Nanobody variants against Enhancer of rudimentary homolog

A lysine on a helix, able to offer both a positive charge and a long nonpolar stem, marked this site on Enhancer of rudimentary homolog from flowering plants (Mesangiospermae). All structures and binding changes described here were computed, not measured.

Target sequence: MAGRHTIILMQPSQNRASRTFMDYNSINHALDGICGLYERKIRDINPMVPNITYDISDLYNFIDGLADISALVFDHSIQAFLPYDRQWIKQKLFQHLKKLSQR

Starting nanobody: EVQLVESGGGLVQPGGSLRLSCAASGFTLGYSTVHWVRQAPGKGLEWIGRIWFDGDANYAPSLKSLVTISRDNSKNTLYLQMNSLRAEDTATYYCVRAGLSLYGQLFSHWGQGTTVTVSS

Here is the predicted structure of the unmutated complex.
């Protein structure tokens, strides 16, 4: 569905200067972006491991380790962004990864 | 150290039932996706099914009515229940831990296997 413009708001540490946002064309692109950040972090820590994989709990621990994370998803019916919290993001991440693994 | 150890294999008559076990150590089964695969003598690997961390299971269509995957998280153990066994179910059975990624699942750790022979 077109127009599910999604903004991820993230504060990685307790330092408020660490706040950032990431702008995506869709929820699925945003979920790819979050997984990609985590996979990049694992790769940077483990540069000798050729194929990075993880359990869902590892991704959840990464998300829970952020001082803050939320999503704003555009809703065409009200012409405004609706906010979604960390728990919604975690559930969407699992559903997304499960879907990708089913092929 | 991640380990998977299958057990419960043996000789069984056609039409019989058998429950295989997979004892996991070095990781928590309830947070992982784990698969059952098998290899008949002289043949390639055949995927049987998987169980996701949320308990949802998927099965190979040809085996869906004949097998059930379950787990006991308190024992960190996975099970494969097989019913209506046939000679073609003779194989070595493996449990396999899979890791997640953007590129799908990757089989990261394999058990040694347990052998099932279906013969009269």
């Amino acid at each position: 569905m077109a127009g599910r413009h999604t903004i991820i708001l993230m504060q990685p540490s307790q330092n408020r200067a660490s706040r950032t946002f990431m702008d995506y064309n869709s929820i699925n692109h945003a979920l790819d972006g979050i997984c990609g950040l985590y996979e990049r972090k694992i790769r940077d820590i483990n540069p000798m491991v050729p194929n990075i994989t993880y359990d869902i709990s590892d991704l959840y621990n990464f998300i829970d380790g952020l001082a803050d994370i939320s999503a704003l998803v555009f809703d065409h019916s009200i012409q405004a962004f609706l906010p979604y919290d960390r728990q919604w993001i975690k559930q969407k991440l699992f559903q997304h990864l499960k879907k990708l693994s089913q092929r | 150290e991640v380990q998977l150890v299958e057990s419960g294999g043996g000789l069984v008559q056609p039409g019989g039932s058998l429950r295989l076990s997979c004892a996991a150590s070095g990781f928590t089964l309830g947070y992982s996706t784990v698969h059952w695969v098998r290899q008949a003598p002289g043949k390639g690997l055949e995927w049987i099914g998987r169980i996701w961390f949320d308990g949802d299971a998927n099965y190979a269509p040809s085996l869906k009515s004949l097998v059930t995957i379950s787990r006991d998280n308190s024992k960190n153990t996975l099970y494969l229940q097989m019913n209506s066994l046939r000679a073609e179910d003779t194989a070595t059975y493996y449990c396999v831990r899979a890791g997640l990624s953007l590129y799908g699942q990757l089989f990261s750790h394999w058990g040694q296997g347990t052998t099932v022979t279906v013969s009269s």

Numbering runs sequentially along each chain, without an antibody scheme. Target residues are always labelled as such, and all others belong to the binder. At the start, CDR2 covered that lysine, target K98, along with target F94. CDR1 met target D55 and S57, while CDR3 followed the target loop from N51 to D55 and reached the helix bearing target E39. Each variant was built on the baseline, the best design up to that point.

For F53Y, D54Y and G99L, the call was that predicted binding went sharply down. The variant could not be placed reliably on the target. In the baseline, F53 lay against target I56, Y60 and F94, D54 formed a salt bridge with target K98, and G99 grazed target T53 and Y54. Lost charge or added bulk could have been responsible.

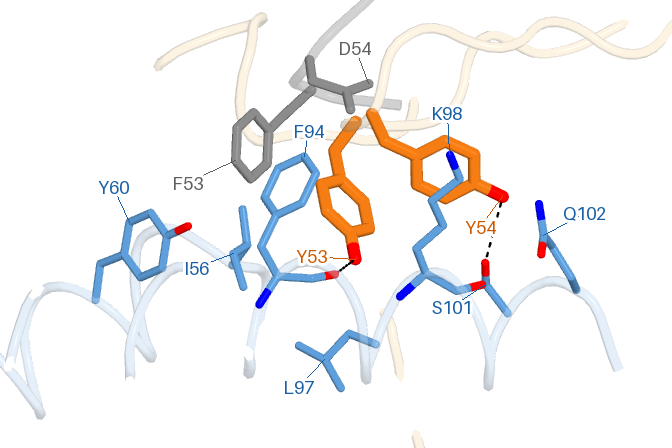
F53Y and D54Y near target I56, Y60, F94 and K98, with old side chains gray, new ones orange and target residues blue. In every panel, a dashed line is a polar contact in that particular model; the discussion ignores those that don't recur across predictions.

The predicted affinity class for S32Y with F53V was severely compromised. No dependable pose emerged. Tyrosine may not have fitted where the small S32 hydrogen-bonded to target D55, and valine offered less surface to target I56, Y60 and F94.

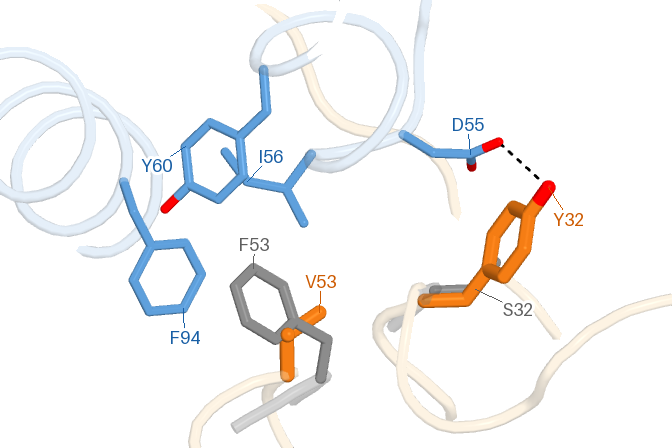
F53V and S32Y beside target D55, I56, Y60 and F94.

S32R, D54Q and L106Q, compared with the baseline, were predicted to reduce affinity greatly. The binding geometry was uncertain. The edits put at risk the hydrogen bond to target D55, the salt bridge to target K98 and the leucine's packing against target N51 and T53, so none could be singled out.

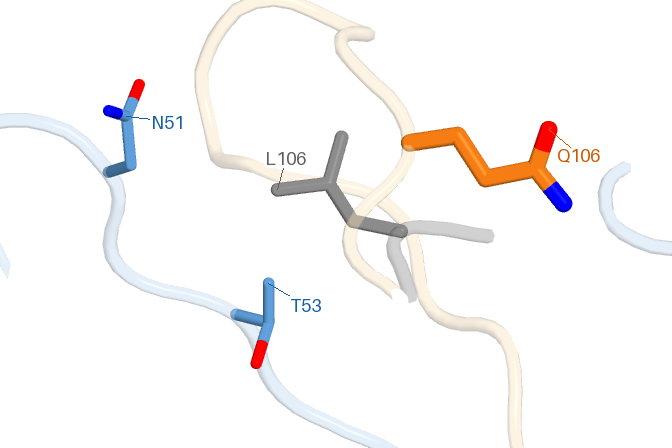
L106Q beside target N51 and T53.

The call for L100Q was that predicted binding went up. Glutamine kept the backbone-to-backbone hydrogen bond with target Y54 and the packing against target Y54 and I56. It also reached target L97 and hydrogen-bonded to target S101, which plausibly outweighed the loss of contact between Y31 and target S57. This variant became the baseline.

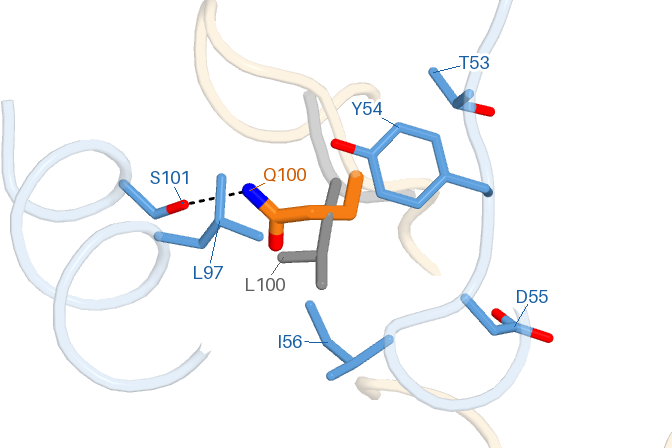
L100Q among target Y54, I56, L97 and S101.

For T28N, F53P and Q100I, the computed affinity class was improved. Isoleucine gave up the hydrogen bond to target S101 but kept the backbone bond and the contacts with target Y54, I56 and L97, a largely nonpolar patch. Proline still touched target I56 and F94, though not target Y60, and position 28 stayed off the interface. Elsewhere, Y31 regained target S57, D56 leaned on target K98, and W52 exchanged target F94 for Q102. The gain could not be assigned to one edit, and all three were carried forward.

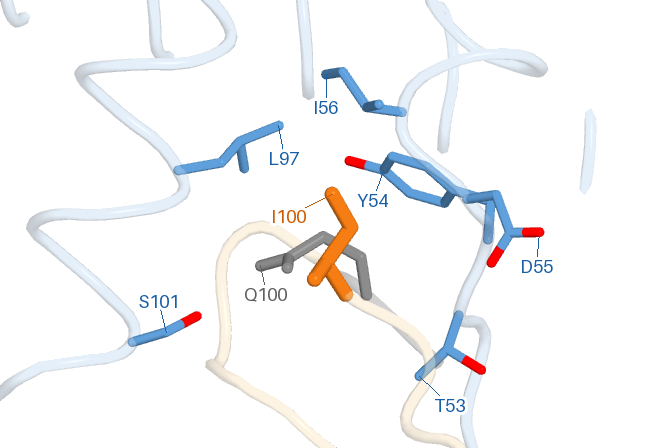
Q100I among target Y54, I56, L97 and S101.

T33F with W52D was predicted to enhance affinity greatly over the baseline. T33 had made no lasting contact, whereas phenylalanine rested against target F94 and K98. Aspartate lost the tryptophan's contacts with target S101 and Q102 but added a salt bridge to target K98. The pair seemed to suit both parts of that lysine, with a ring for its stem and an acid for its tip. R50 and Q105 also gained hydrogen bonds to target S101, while D56 stopped packing against the lysine. Both edits entered the baseline.

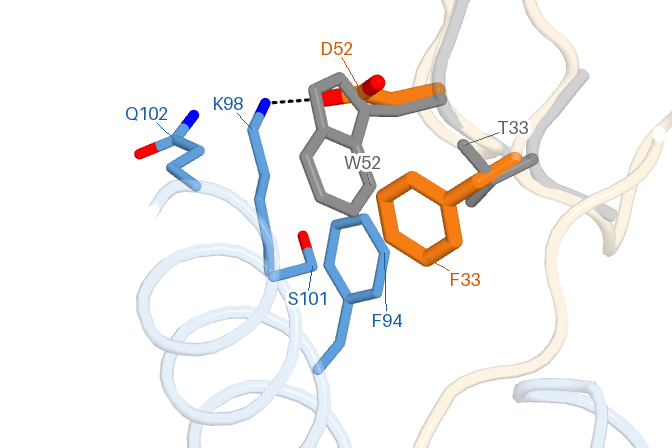
W52D and T33F around target F94, K98, S101 and Q102.

For S101I, the call was a steep fall in modelled binding. Both serine and isoleucine only brushed target E39, I52 and Y54. L102 lost its packing against target E39 and Q105 its hydrogen bond to target S101, although new contacts appeared, including a hydrogen bond from Y103 to target D32. The branched side chain may have shifted CDR3.

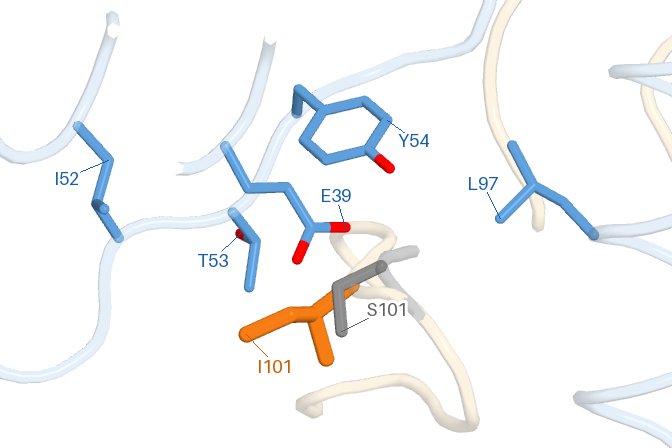
Binder S101I near target E39, I52, T53 and Y54.

N58D, S101R and Q105S fell in the severely compromised class of predicted affinity. The model gave no trustworthy placement. N58 had only skimmed target Q102, while Q105 had bonded to the backbone of target S101. Crowding by arginine was a possible cause, though this variant did not isolate it.

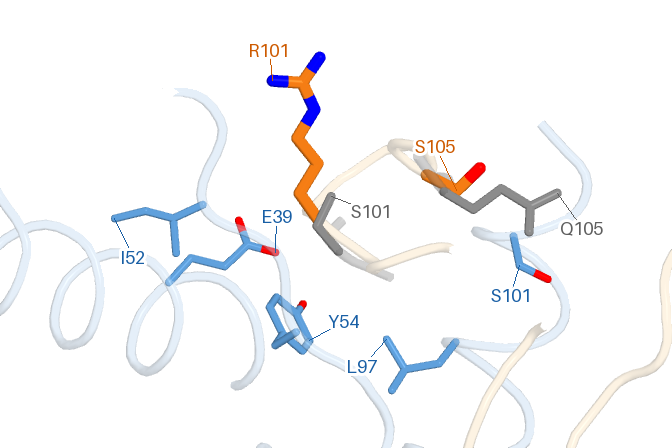
Binder S101R and Q105S with target E39, Y54, L97 and S101.

Relative to the baseline, R50K with G99D was expected to reduce affinity sharply. The complex had no reliable pose. R50 had hydrogen-bonded to target S101, which lysine might not reproduce, and G99D introduced an acid beside the loop carrying target D55, where bulk and like charge could both be costly.

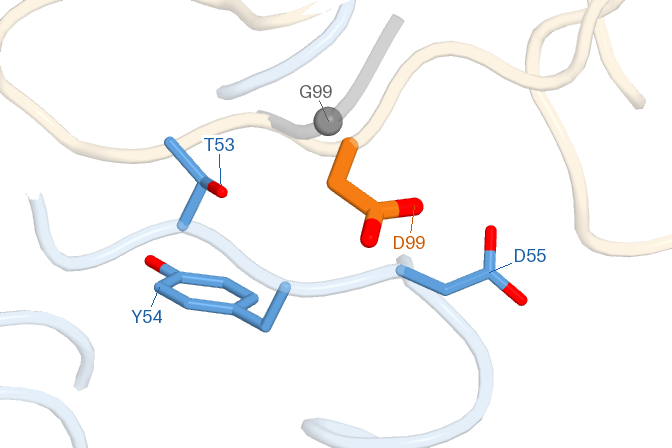
G99D beside target T53, Y54 and D55.

The call on D52Y was that computed binding went down. Tyrosine still lay against target K98 and gained a hydrogen bond to target S101, but the salt bridge disappeared. So did the R50 hydrogen bond and Q105 packing at target S101. Extra packing by F33 and D56 apparently did not compensate, suggesting that an acid suited this position better than a ring.

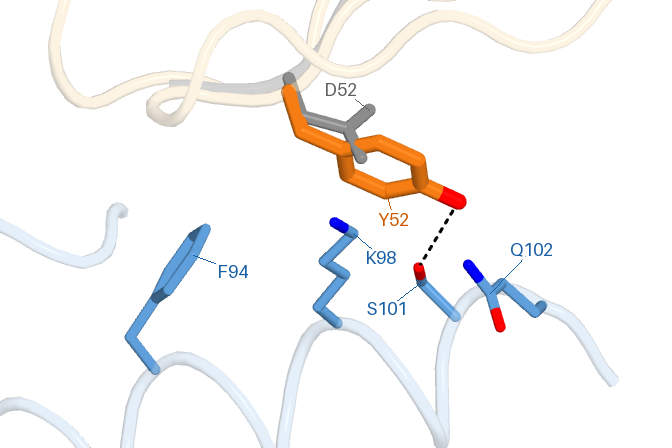
D52Y near target F94, K98, S101 and Q102.

Predicted affinity for I100Y with L102Y was classed as heavily compromised. No convincing arrangement was found. I100 had nestled against target Y54, I56 and L97, and L102 against target D32, C35 and E39. Aromatic rings may have been too large for one or both spaces.

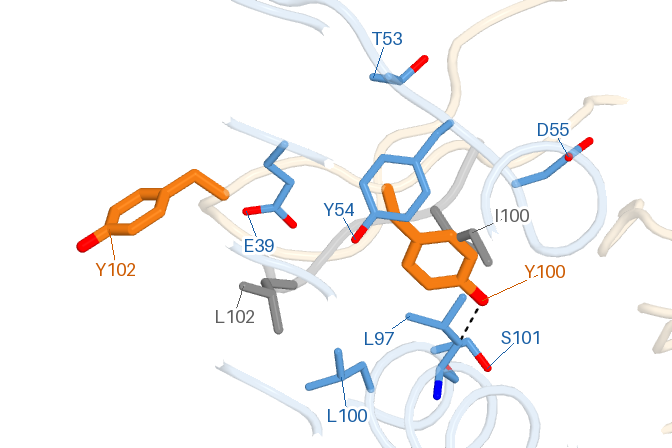
I100Y and L102Y with target E39, Y54, L97 and L100.

Y31N with L102Y was predicted to leave affinity far below the baseline. Asparagine kept contact with target S57 but traded target I56 for D55. At position 102, tyrosine retained the backbone hydrogen bond to target E39 and contact with target D32, but no longer packed against target C35 or E39. Poorer packing at either position could explain the drop.

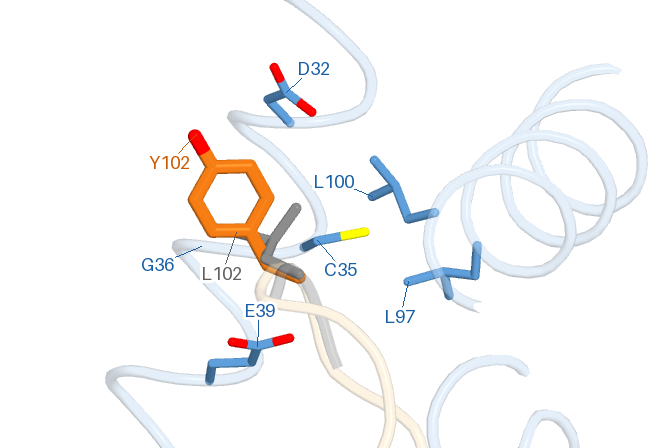
L102Y against target D32, C35, G36 and E39.

For L29F, P53L and S108D, the call was that expected binding went far down. Position 29 stayed clear of the target, leucine touched target I56 and F94 as proline had, and D108 gained a hydrogen bond to target T53. However, F33 lost target F94, and the salt bridges from D56 to target K98 and from R97 to target D55 disappeared. The damage therefore seemed indirect.

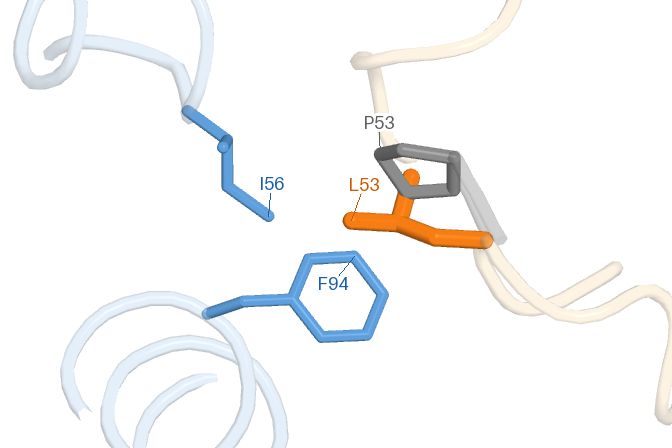
P53L beside target I56 and F94.

The modelled affinity class for Q105F with S108D was badly compromised. Phenylalanine lost the glutamine's hydrogen bond and scarcely reached target S101, while D108 only grazed target T53. F33 lost target F94, and L106 lost target N51. The bridge from R97 to target D55 broke in both variants containing S108D, so the new acid may have competed for the arginine.

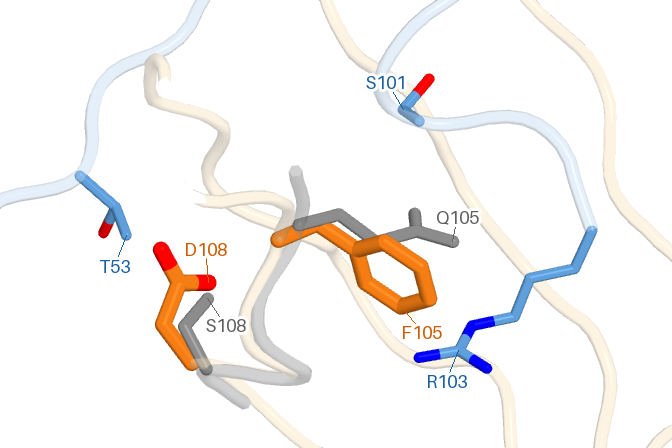
Q105F and S108D with target T53, S101 and R103.

G30S with Q105S was predicted to preserve affinity at about the baseline level. Position 30 made no stable contact in either form. S105 still touched target S101 but lost the hydrogen bond to its backbone, and R50 picked up such a bond, perhaps in compensation. Neither edit was carried forward.

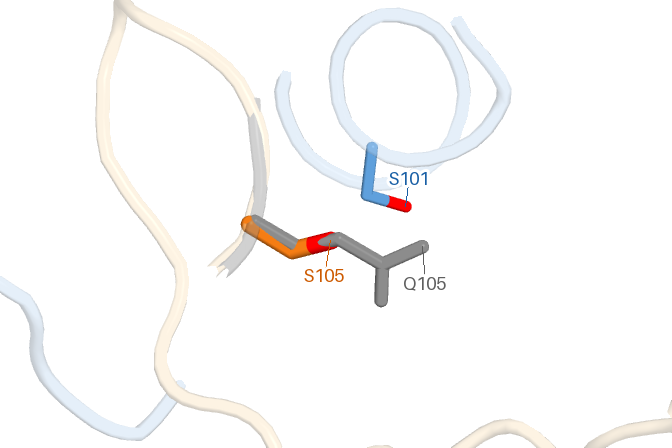
Q105S beside target S101.

The call for S101R alone was that predicted binding went sharply down. The nanobody no longer had a well-defined pose. Serine had sat close to target E39, I52, Y54, L97 and L100 while hardly touching them. Taken with S101I, this suggested a confined space with little room for a larger side chain, whether charged or nonpolar.

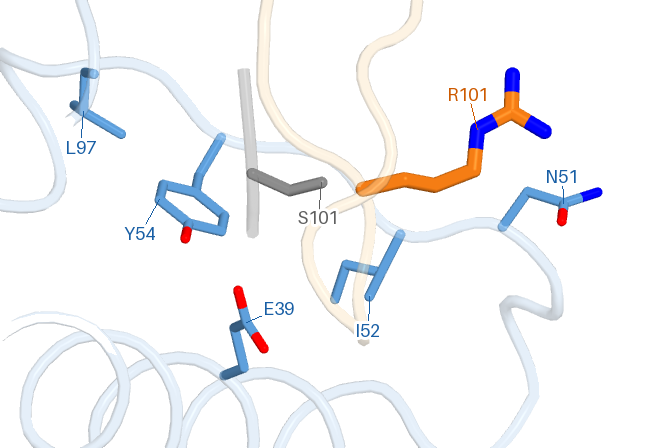
Binder S101R among target E39, N51, I52, Y54 and L97.

For Y31V, R97N and I100Y, the expected affinity class was severely compromised. The new contacts could not be established. The edits removed the ring that lay on target I56 and S57, took away the charge paired with target D55, and enlarged the residue facing target Y54 and L97. Any of these could have contributed.

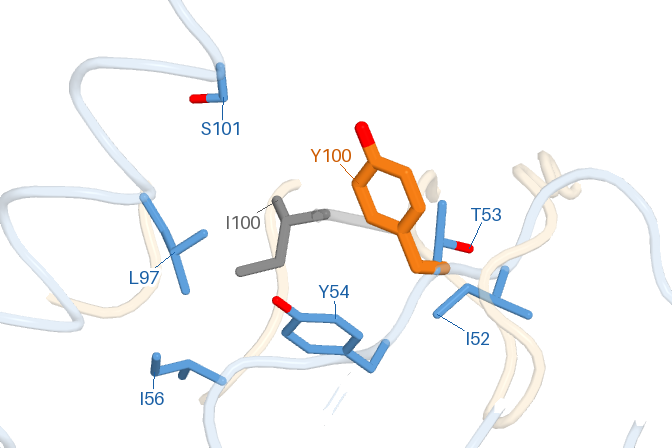
I100Y laid onto the earlier design's pose, near target Y54, I56, L97 and S101.

Against the baseline, R97N with G99E was predicted to reduce affinity greatly. No credible pose was obtained. Asparagine could not replace the salt bridge to target D55, and glutamate put a negative charge where glycine had skirted target T53 and Y54. Together they may have turned attraction to this loop into repulsion.

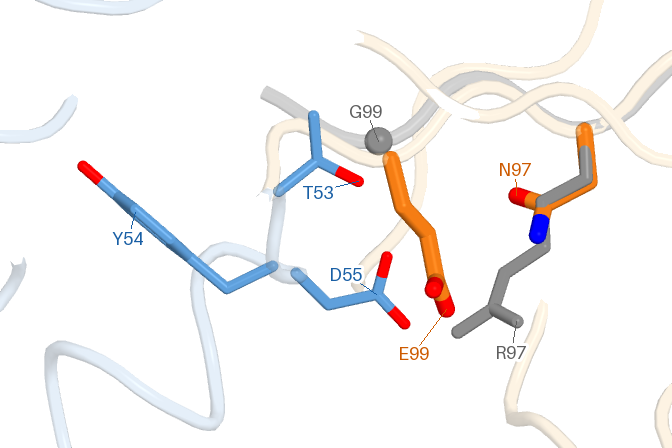
G99E and R97N laid onto the earlier design's pose, beside target T53, Y54 and D55.

For G99Q, the call was that modelled binding went down. Glutamine packed against target T53 and Y54, which glycine had hardly reached, and hydrogen-bonded to target T53, yet F33 lost contact with target F94. Making room for a side chain here may have eased the binder away from the helix.

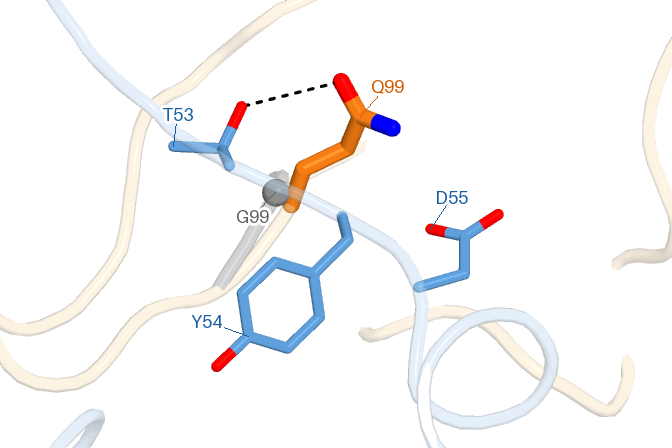
G99Q beside target T53, Y54 and D55.

The best design overall was the baseline formed by T33F and W52D. It differed from the start by T28N, T33F, W52D, F53P and L100I, and was predicted to bind far better, with a confidently modelled interface.

Final nanobody: EVQLVESGGGLVQPGGSLRLSCAASGFNLGYSFVHWVRQAPGKGLEWIGRIDPDGDANYAPSLKSLVTISRDNSKNTLYLQMNSLRAEDTATYYCVRAGISLYGQLFSHWGQGTTVTVSS

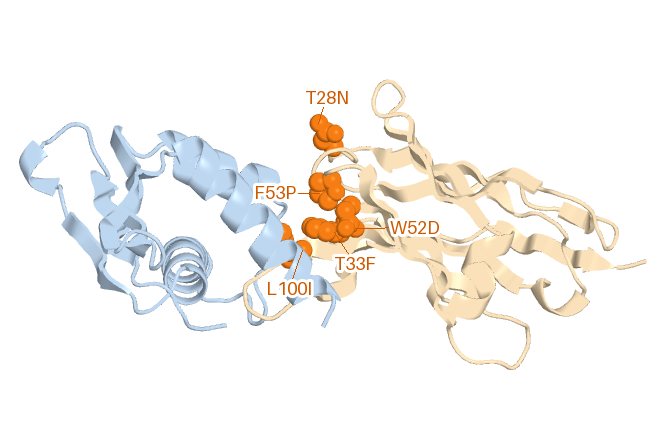
The whole final complex, with the target pale blue, the binder pale orange and the side chains that differ from the start as orange spheres.

The predictions favored a binder that surrounded target K98 with acids, at D52, D54 and D56, and covered the neighboring nonpolar surface, with F33 on target F94 and K98, a compact P53 on target I56 and F94, and Y31 on target I56 and S57. Along the target loop, they favored a small hydrogen-bonding S32 and a positive R97 for target D55, plus L106 against target N51 and T53. Position 100 paired its backbone with target Y54 and did best with a medium-sized side chain reaching target L97, while an aliphatic L102 fitted against target D32, C35 and E39. R50 and Q105 supplied hydrogen bonds to target S101, although serine appeared tolerable at 105. Many of these preferences rested on contacts and combined edits.

The clearest things to avoid came from single edits: a larger side chain at G99 or S101, and tyrosine in place of the acid at 52. Combined edits also argued against tyrosine at 100 or 102, an acid at 108 and the removal of R97. Overall, the predictions favored keeping G99 and S101 small and holding the target's loop and helix together over adding a local contact at the expense of existing ones.